Design review of a nanobody against an actinomycete LuxR-type helix-turn-helix domain

The site on this HTH luxR-type domain-containing protein from Actinomycetes posed a problem of mixed chemistry. Its helices placed charged side chains beside nonpolar ones, while its loops exposed backbone groups that would have to give up water to hydrogen-bond with a partner. A binder had to cover the nonpolar surface without stranding the polar groups. All structures and outcomes described here were computed, and none was measured.

Target sequence: MAESLSPREAEALSLVARGLTNAEIGRSLFIGETTVKTHLLRVFGKLGVSDRTAAVTTAMDRGLLNR

Starting nanobody (VHH): EVQLQASGGGLVQAGGSLRLSCAASGRTSRLSVMAWFRQAPGKEREFVTAIFLRSGSTSYTDSVKGRFTISRDNAKNTVYLEMNSLKPEDTAVYYCATGDRDSPYGLLDEKSYNYWGQGTQVTVSS

Structure prediction before any mutation:
């Protein structure tokens, strides 16, 4: 069973789904761009995917995010 | 330093509707996820739904999809839970929760949330 996303990881991914860059996500969440990258790498590992598009698609397919 | 006030509970017949509110006060600028949990008598507290305050995206547990709708009013720092087609199985104390910290636990885990409201009782009779 894949690990579930934490609230911060899911929040970051929800902003990816809205089209924000890592820099924009960092500004929105009051964290550095490097921290955003770390969150997203953890998301990719937890979801078993290798890129941002796959991460968003997978999270929506699993019901972790809805529009 | 964040306070949550949940309200809107009550007694309703099966098939009825209720609207819960959760108002946040204090240092709300760093809040990210507002979630509703519920605890029925003799059961563990369980995740119901969440809204991501920056994106507006939502998540729902399967048993409430299509019946419950979470929404937000960022100007009032308040989220709402519209509960329709209520069933006796929905009887529980409903808690709102939020957090402003990184968590090693998942979105559905109550341990991920460090600010909690007092809870509001929802009772659905047949």
């Amino acid at each position: 069973m894949a690990e579930s996303l934490s609230p911060r990881e899911a929040e970051a991914l929800s902003l990816v789904a809205r089209g924000l860059t890592n820099a924009e996500i960092g500004r929105s969440l009051f964290i550095g761009e490097t921290t955003v990258k770390t969150h997203l790498l953890r998301v990719f590992g937890k979801l078993g995917v290798s890129d941002r598009t796959a991460a968003v698609t997978t999270a929506m397919d699993r019901g972790l995010l809805n529009r | 330093e964040v306070q949550l006030q949940a309200s809107g509970g009550g007694l309703v017949q099966a098939g009825g509707s209720l609207r819960l509110s959760c108002a946040a006060s204090g240092r709300t600028s760093r809040l990210s996820v507002m979630a509703w949990f519920r605890q029925a008598p003799g059961k563990e507290r369980e995740f119901v739904t969440a809204i991501f305050l920056r994106s507006g995206s939502t998540s729902y547990t399967d048993s409430v999809k299509g019946r419950f709708t979470i929404s937000r009013d960022n100007a009032k720092n308040t989220v709402y839970l519209e509960m329709n087609s209520l069933k006796p199985e929905d009887t529980a104390v409903y808690y709102c929760a939020t957090g402003d910290r990184d968590s090693p636990y998942g979105l559905l885990d109550e341990k991920s949330y460090n600010y909690w409201g007092q809870g509001t009782q929802v009772t659905v009779s047949s």

Residues are numbered sequentially along each chain, without an antibody numbering scheme. In the starting model, the binder's CDR1 lay against target Glu11 and Phe30. CDR2 ran from the helix bearing Ala10, Ser14 and Arg18 to the tail around Leu64 and Asn66, and CDR3 met Leu5, Pro7 and Arg8. Each round made one substitution in the incumbent, the best design up to that point.

Round 1 made Leu108→Met in CDR3, and the modelled interface improved. Neither the branched leucine nor the more flexible methionine held a steady contact with the target, and binder Ser32 stopped packing against target Glu11. The contacts therefore did not explain the gain. The variant became the incumbent.

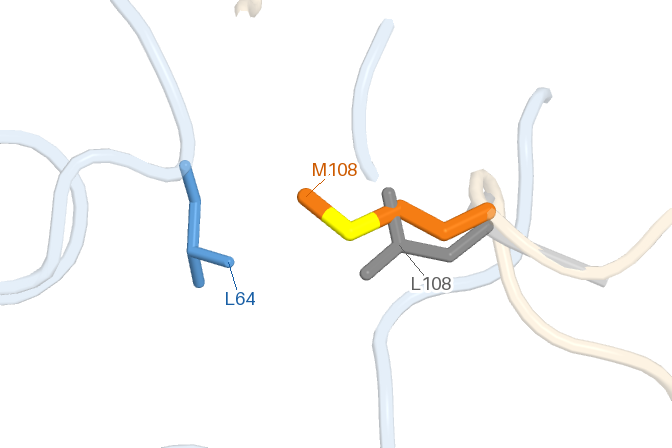
Leu108→Met near target Leu64, with the old side chain in gray, the new one in orange and target residues in blue. In every panel, a dashed line is a polar contact in that particular model; only those that persist from model to model count as bonds in the text.

In round 2, Ser55→Asp in CDR2 was computed to be strongly unfavorable. The serine had hydrogen-bonded to target Ser14 and packed against Ser14 and Leu15, with its backbone bonded to Arg18. The variant could not be placed with confidence. A carboxylate is costly to strip of water, and it probably suited this close-fitting spot poorly despite the nearby arginine.

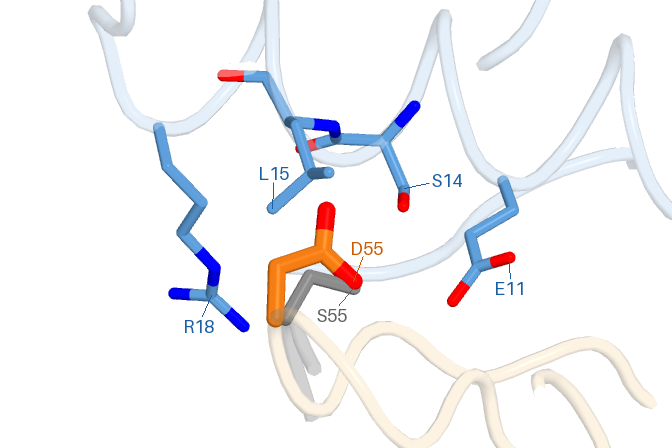
Ser55→Asp laid onto the earlier design's pose, with target Glu11, Ser14, Leu15 and Arg18.

Round 3 tried Ser59→Asp, also in CDR2, and the modelled interface deteriorated sharply. Ser59 had hydrogen-bonded to the backbone of target Leu64, whereas the aspartate variant found no reliable pose. Ionized aspartate cannot donate a hydrogen bond, so it may have left a negative charge facing a backbone carbonyl.

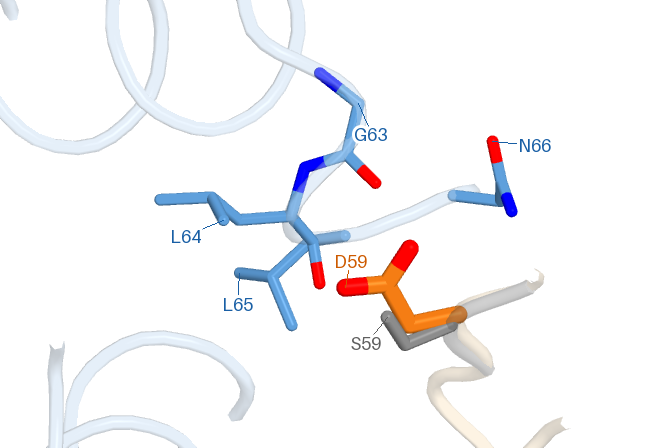
Ser59→Asp laid onto the earlier design's pose, beside target Gly63, Leu64, Leu65 and Asn66.

Gly106→His, the CDR3 substitution of round 4, was far inferior by the score. The glycine had only grazed the target from Ser4 to Pro7, yet with histidine the model settled on no dependable complex. There may have been no room for a ring so near the target's chain.

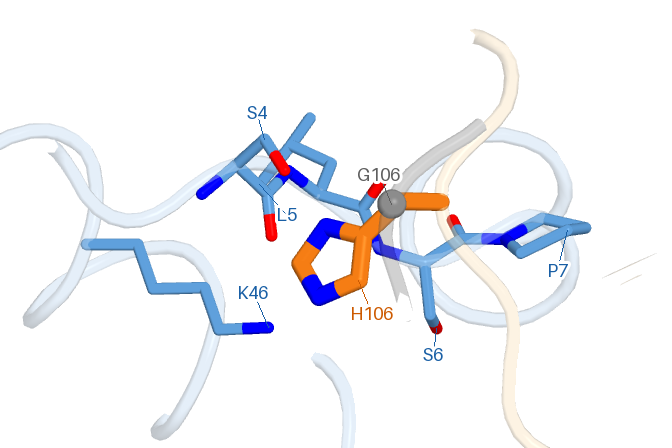
Gly106→His laid onto the earlier design's pose, with target Ser4 through Pro7 and Lys46.

Round 5 made Ser55→Arg, which was computed to be highly unfavorable. No trustworthy pose remained to replace the serine's contacts with target Ser14, Leu15 and Arg18. Since both charges had now fared badly here, the position seemed to call for a small, neutral side chain able to hydrogen-bond against the helix.

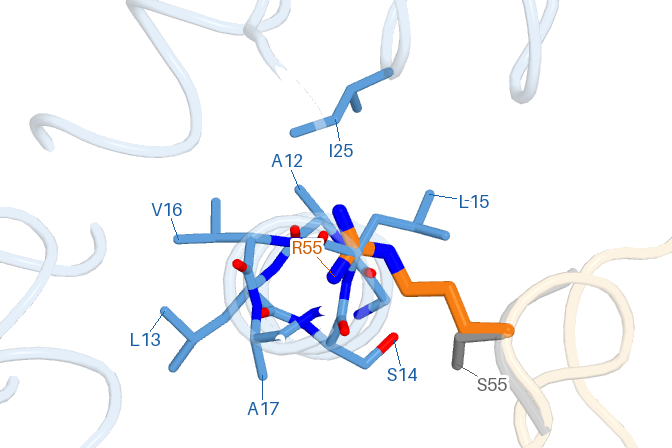
Ser55→Arg laid onto the earlier design's pose, with target Glu11 through Arg18 and Ile25.

With Gly106→Thr in round 6, the modelled interface deteriorated severely. The glycine's light touch on target Ser4 through Pro7 gave way to an uncertain placement of the binder. Threonine is smaller than histidine, but its branching near the backbone could have crowded the target or restricted the turn of CDR3.

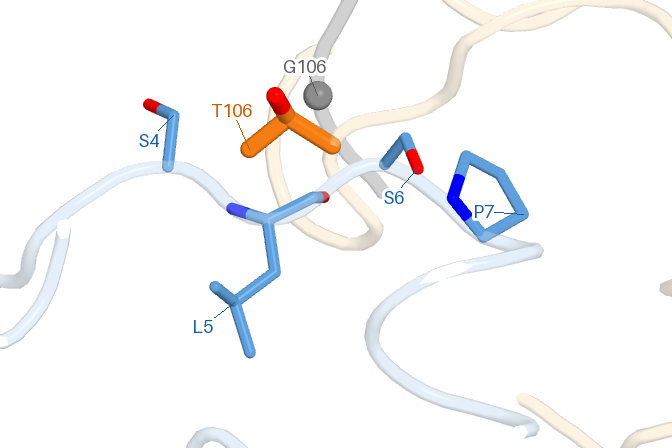
Gly106→Thr beside target Ser4, Leu5, Ser6 and Pro7.

Round 7 introduced Tyr105→Val in CDR3, and the result was much inferior by the score. The tyrosine had merely brushed target Leu5, Ser6 and Pro7, too little to explain why the valine variant lacked a credible pose. The aromatic ring may have supported the loop's own shape.

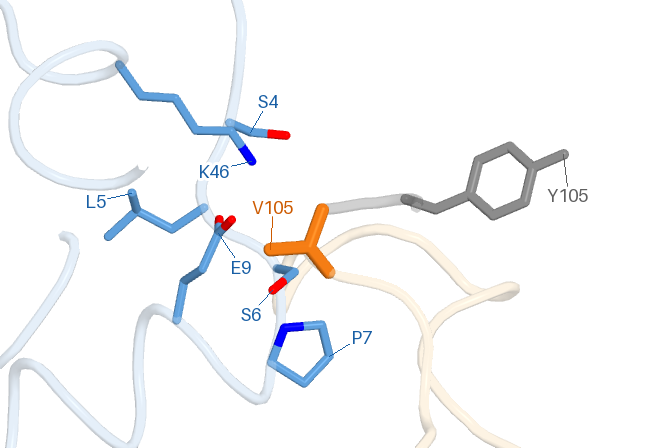
Tyr105→Val laid onto the earlier design's pose, with target Ser4 through Pro7, Glu9 and Lys46.

In round 8, Arg30→Gly in CDR1 was computed to be unfavorable. The binder's arginine had packed against target Phe30, and glycine kept no steady contact. Binder Asp102 gained packing against target Arg8, but this did not offset the change. The likely cost was the loss of a long side chain covering the aromatic ring.

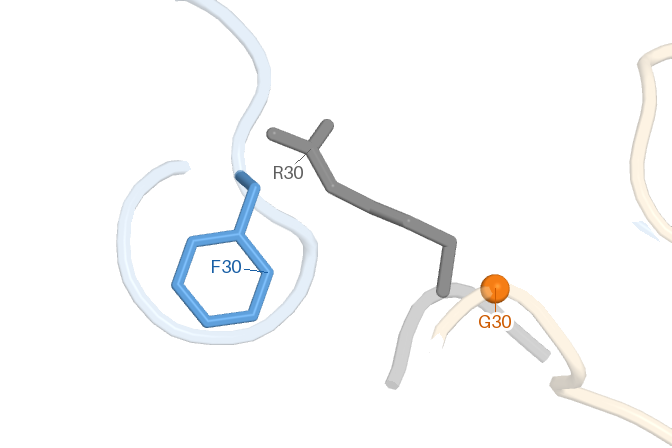
Binder Arg30→Gly opposite target Phe30.

Leu107→Gln followed in round 9, and the modelled interface deteriorated greatly. This CDR3 leucine had packed on target Pro7 and made a backbone-to-backbone hydrogen bond with Leu5. Glutamine has the same backbone groups, yet the variant yielded no convincing complex. Its polar amide was probably a poor partner for the nonpolar proline ring.

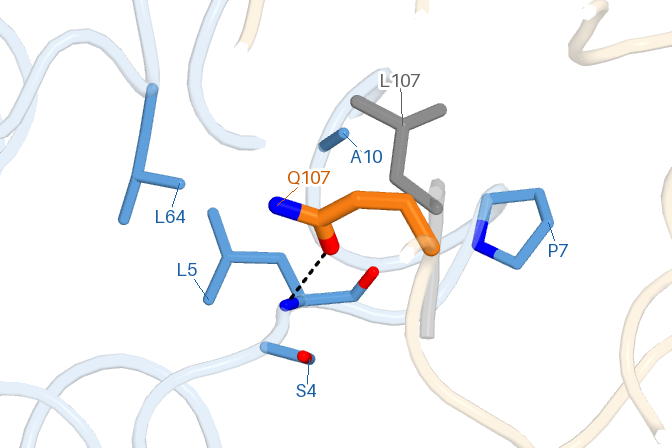
Leu107→Gln with target Ser4, Leu5, Pro7, Ala10 and Leu64.

Round 10 tested Asp102→Gln in CDR3, which proved far inferior by the score. The aspartate had formed a salt bridge with target Arg8, and the neutral, longer glutamine left the binding geometry unresolved. This suggested that the charge pair helped anchor the loop, although charge and length had changed together.

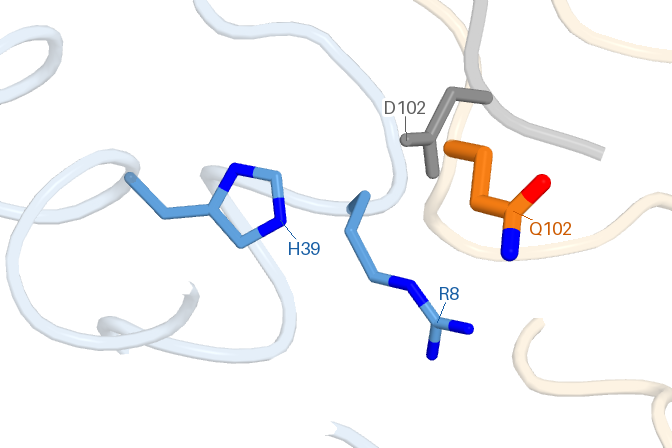
Asp102→Gln laid onto the earlier design's pose, with target Arg8 and His39.

Gly106→Arg in round 11 was computed to be very unfavorable. Where glycine had skimmed target Ser4 through Pro7, arginine allowed no reliable placement. Side chains of quite different shape and chemistry had now given the same outcome, pointing to a need for glycine's small size or its backbone freedom.

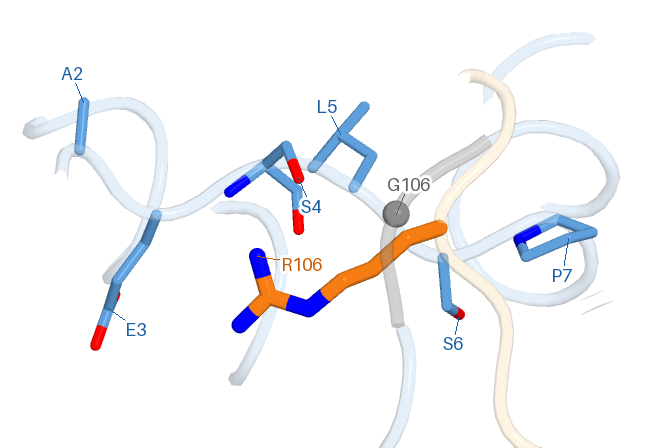
Gly106→Arg laid onto the earlier design's pose, with target Ala2 through Pro7.

In round 12, Leu107→Phe improved the modelled interface. Phenylalanine kept the backbone hydrogen bond to target Leu5 and extended the packing from Pro7 alone to Leu5, Pro7 and Ala10. Binder Ser32 also regained its packing against target Glu11. Together with the glutamine result, this implied a nonpolar patch that a broad ring covered more fully than leucine. The new incumbent carried Leu107→Phe + Leu108→Met.

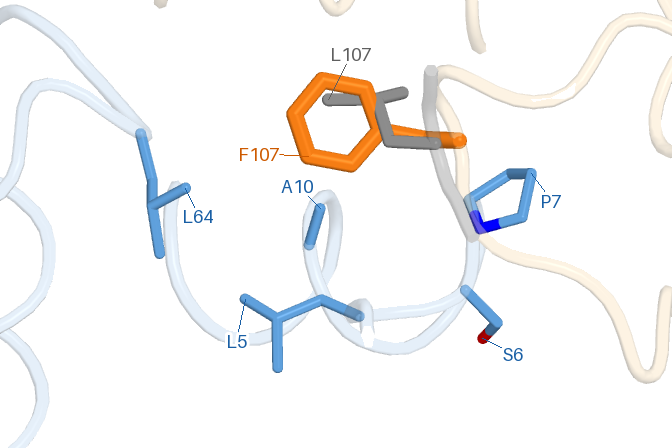
Leu107→Phe with target Leu5, Ser6, Pro7, Ala10 and Leu64.

Round 13 made Arg54→Lys in CDR2, and the modelled interface was essentially unchanged. In the incumbent, the arginine hydrogen-bonded to the backbone of target Ser28, while lysine packed against Leu15 and Leu29 instead. A polar contact appeared to have been traded evenly for nonpolar ones, and arginine was retained.

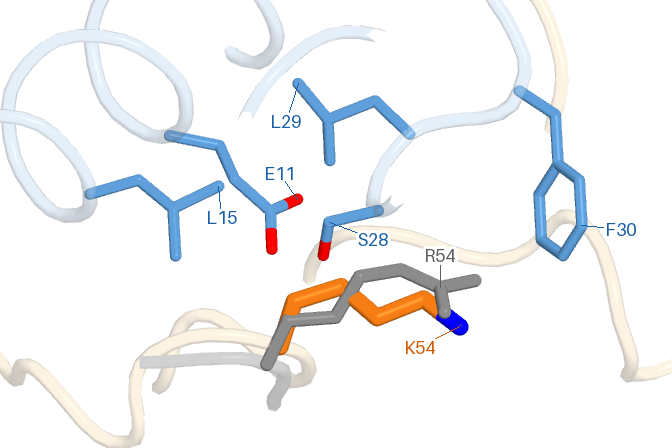
Arg54→Lys with target Glu11, Leu15, Ser28, Leu29 and Phe30.

Ser29→Gln in CDR1, tried in round 14, was about level with the incumbent by the score. Both residues made only glancing contact with target Phe30, so the longer amide seemed to find nothing new at this edge of the site. Serine stayed.

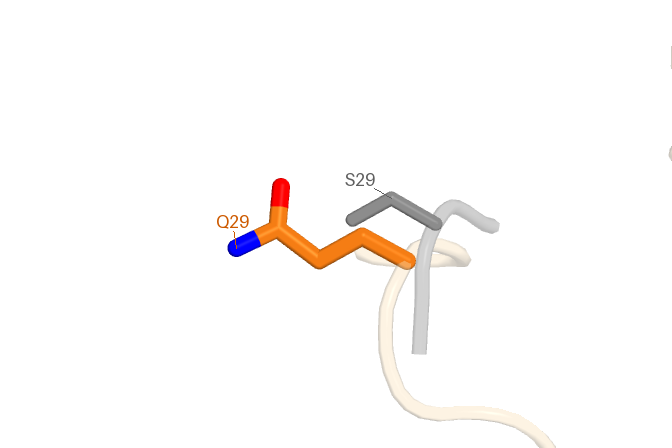
Ser29→Gln, with no target residue close enough to be drawn.

Round 15 brought Ser103→Pro in CDR3, and the modelled interface deteriorated drastically. The serine had made only marginal contact with target Ser6 and Pro7, but the proline variant had no well-defined pose. Proline restricts the backbone and removes its amide hydrogen, which may have distorted the loop next to binder Asp102.

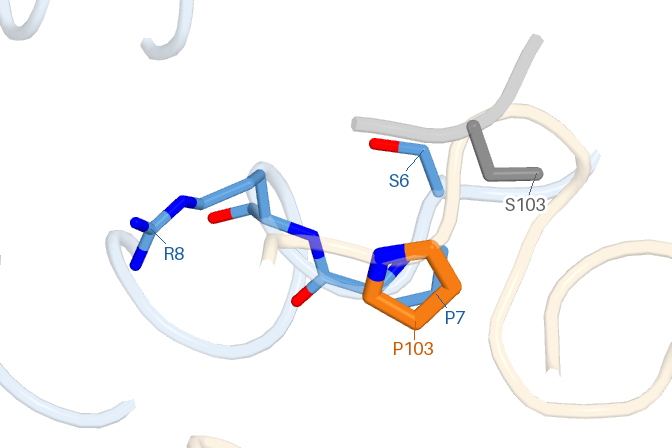
Ser103→Pro laid onto the earlier design's pose, with target Ser6, Pro7 and Arg8.

In round 16, Ser59→Asn was computed to be roughly neutral. Asparagine preserved the serine's hydrogen bond to the backbone of target Leu64, added one to the backbone of Gly63 and packed against Leu64, without displacing the incumbent. Because asparagine resembles aspartate in size, the contrast with round 3 suggested that the position needed an uncharged hydrogen-bond donor.

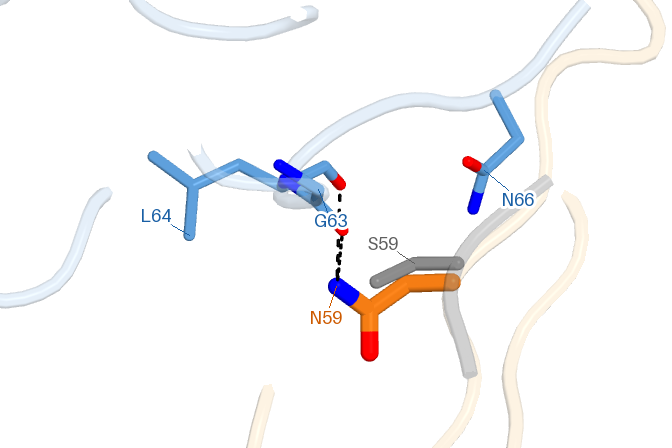
Ser59→Asn beside target Gly63, Leu64 and Asn66.

Round 17 made Ser57→Gly in CDR2, with no appreciable change by the score. The serine's hydrogen bond to target Arg18 disappeared, and glycine held no steady contact. Binder Thr58 lost a backbone hydrogen bond to target Asn66, while binder Val33 and Tyr60 gained packing on target Pro7 and Asn66, respectively. Either the serine contributed little or these shifts compensated. The incumbent stood.

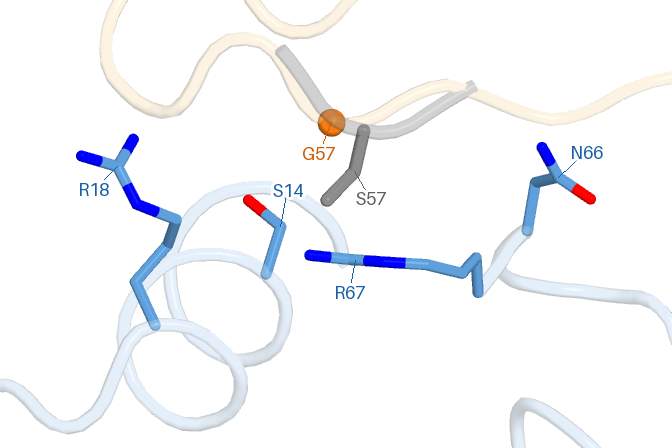
Ser57→Gly with target Ser14, Arg18, Asn66 and Arg67.

Arg30→Phe in round 18 left the modelled interface about as it was. The binder's new ring packed against the target's Phe30, as the arginine had. Given the loss with glycine, side-chain bulk appeared to matter more here than positive charge. The substitution was not carried forward.

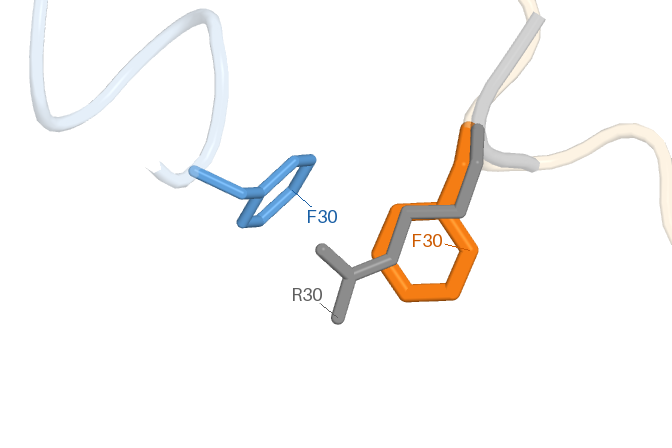
Binder Arg30→Phe opposite target Phe30.

In round 19, Ser57→Tyr was computed to be favorable. In place of the serine's hydrogen bond to target Arg18, tyrosine packed against Ser14, Ala17, Arg18, Met60, Leu65, Asn66 and Arg67. Binder Arg54 gained packing on target Ser28, and binder Thr58 added a hydrogen bond to the backbone of Asn66. The ring apparently filled space between the target's helices and tail that neither serine nor glycine could occupy. This variant became the incumbent.

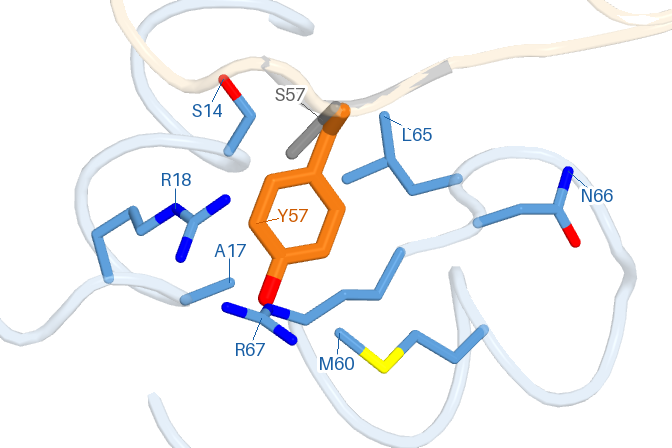
Ser57→Tyr with target Ser14, Ala17, Arg18, Met60, Leu65, Asn66 and Arg67.

The best design overall thus carried Ser57→Tyr + Leu107→Phe + Leu108→Met. It was far superior to the starting nanobody by the score, and its interface was predicted with confidence.

Final sequence: EVQLQASGGGLVQAGGSLRLSCAASGRTSRLSVMAWFRQAPGKEREFVTAIFLRSGYTSYTDSVKGRFTISRDNAKNTVYLEMNSLKPEDTAVYYCATGDRDSPYGFMDEKSYNYWGQGTQVTVSS

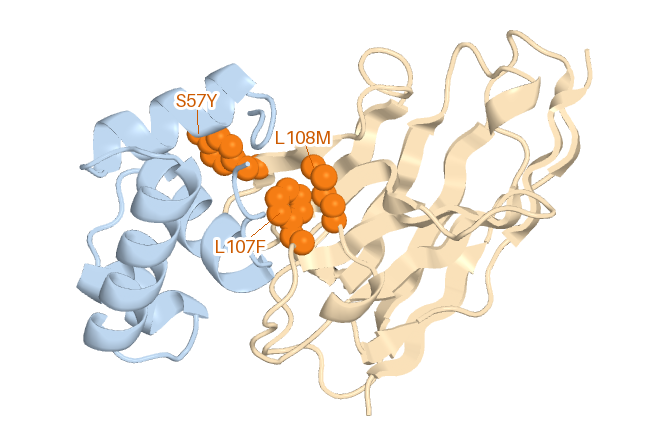
The whole final complex, with the target in pale blue, the binder in pale orange and the side chains that differ from the start as orange spheres.

For this target, the predictions favored aromatic side chains at two binder positions: phenylalanine at 107, over target Leu5, Pro7 and Ala10, and tyrosine at 57, between the helices and the tail. Around these they favored Asp102 paired with target Arg8, a small neutral serine at 55 against Ser14 and Leu15, an uncharged donor at 59 for the Leu64 backbone, and a large side chain at 30 against the target's Phe30. Binder Ser32, Phe52 and Thr58 also held the interface, at target Glu11, the Ala10 and Leu65 surface, and Asn66 respectively, but were never varied. Methionine was preferred to leucine at 108 for no evident reason, and the substitutions tried at 29 and 54 made little difference.

The predictions argued against either charge at binder position 55, a carboxylate at 59, a polar amide at 107, and removal of the charge at 102 or the side chain at 30. They also favored keeping Ser103, Tyr105 and Gly106, which hardly contacted the target yet tolerated none of the replacements tried, probably because they gave CDR3 the shape and clearance it needed to lie along the target's amino-terminal end.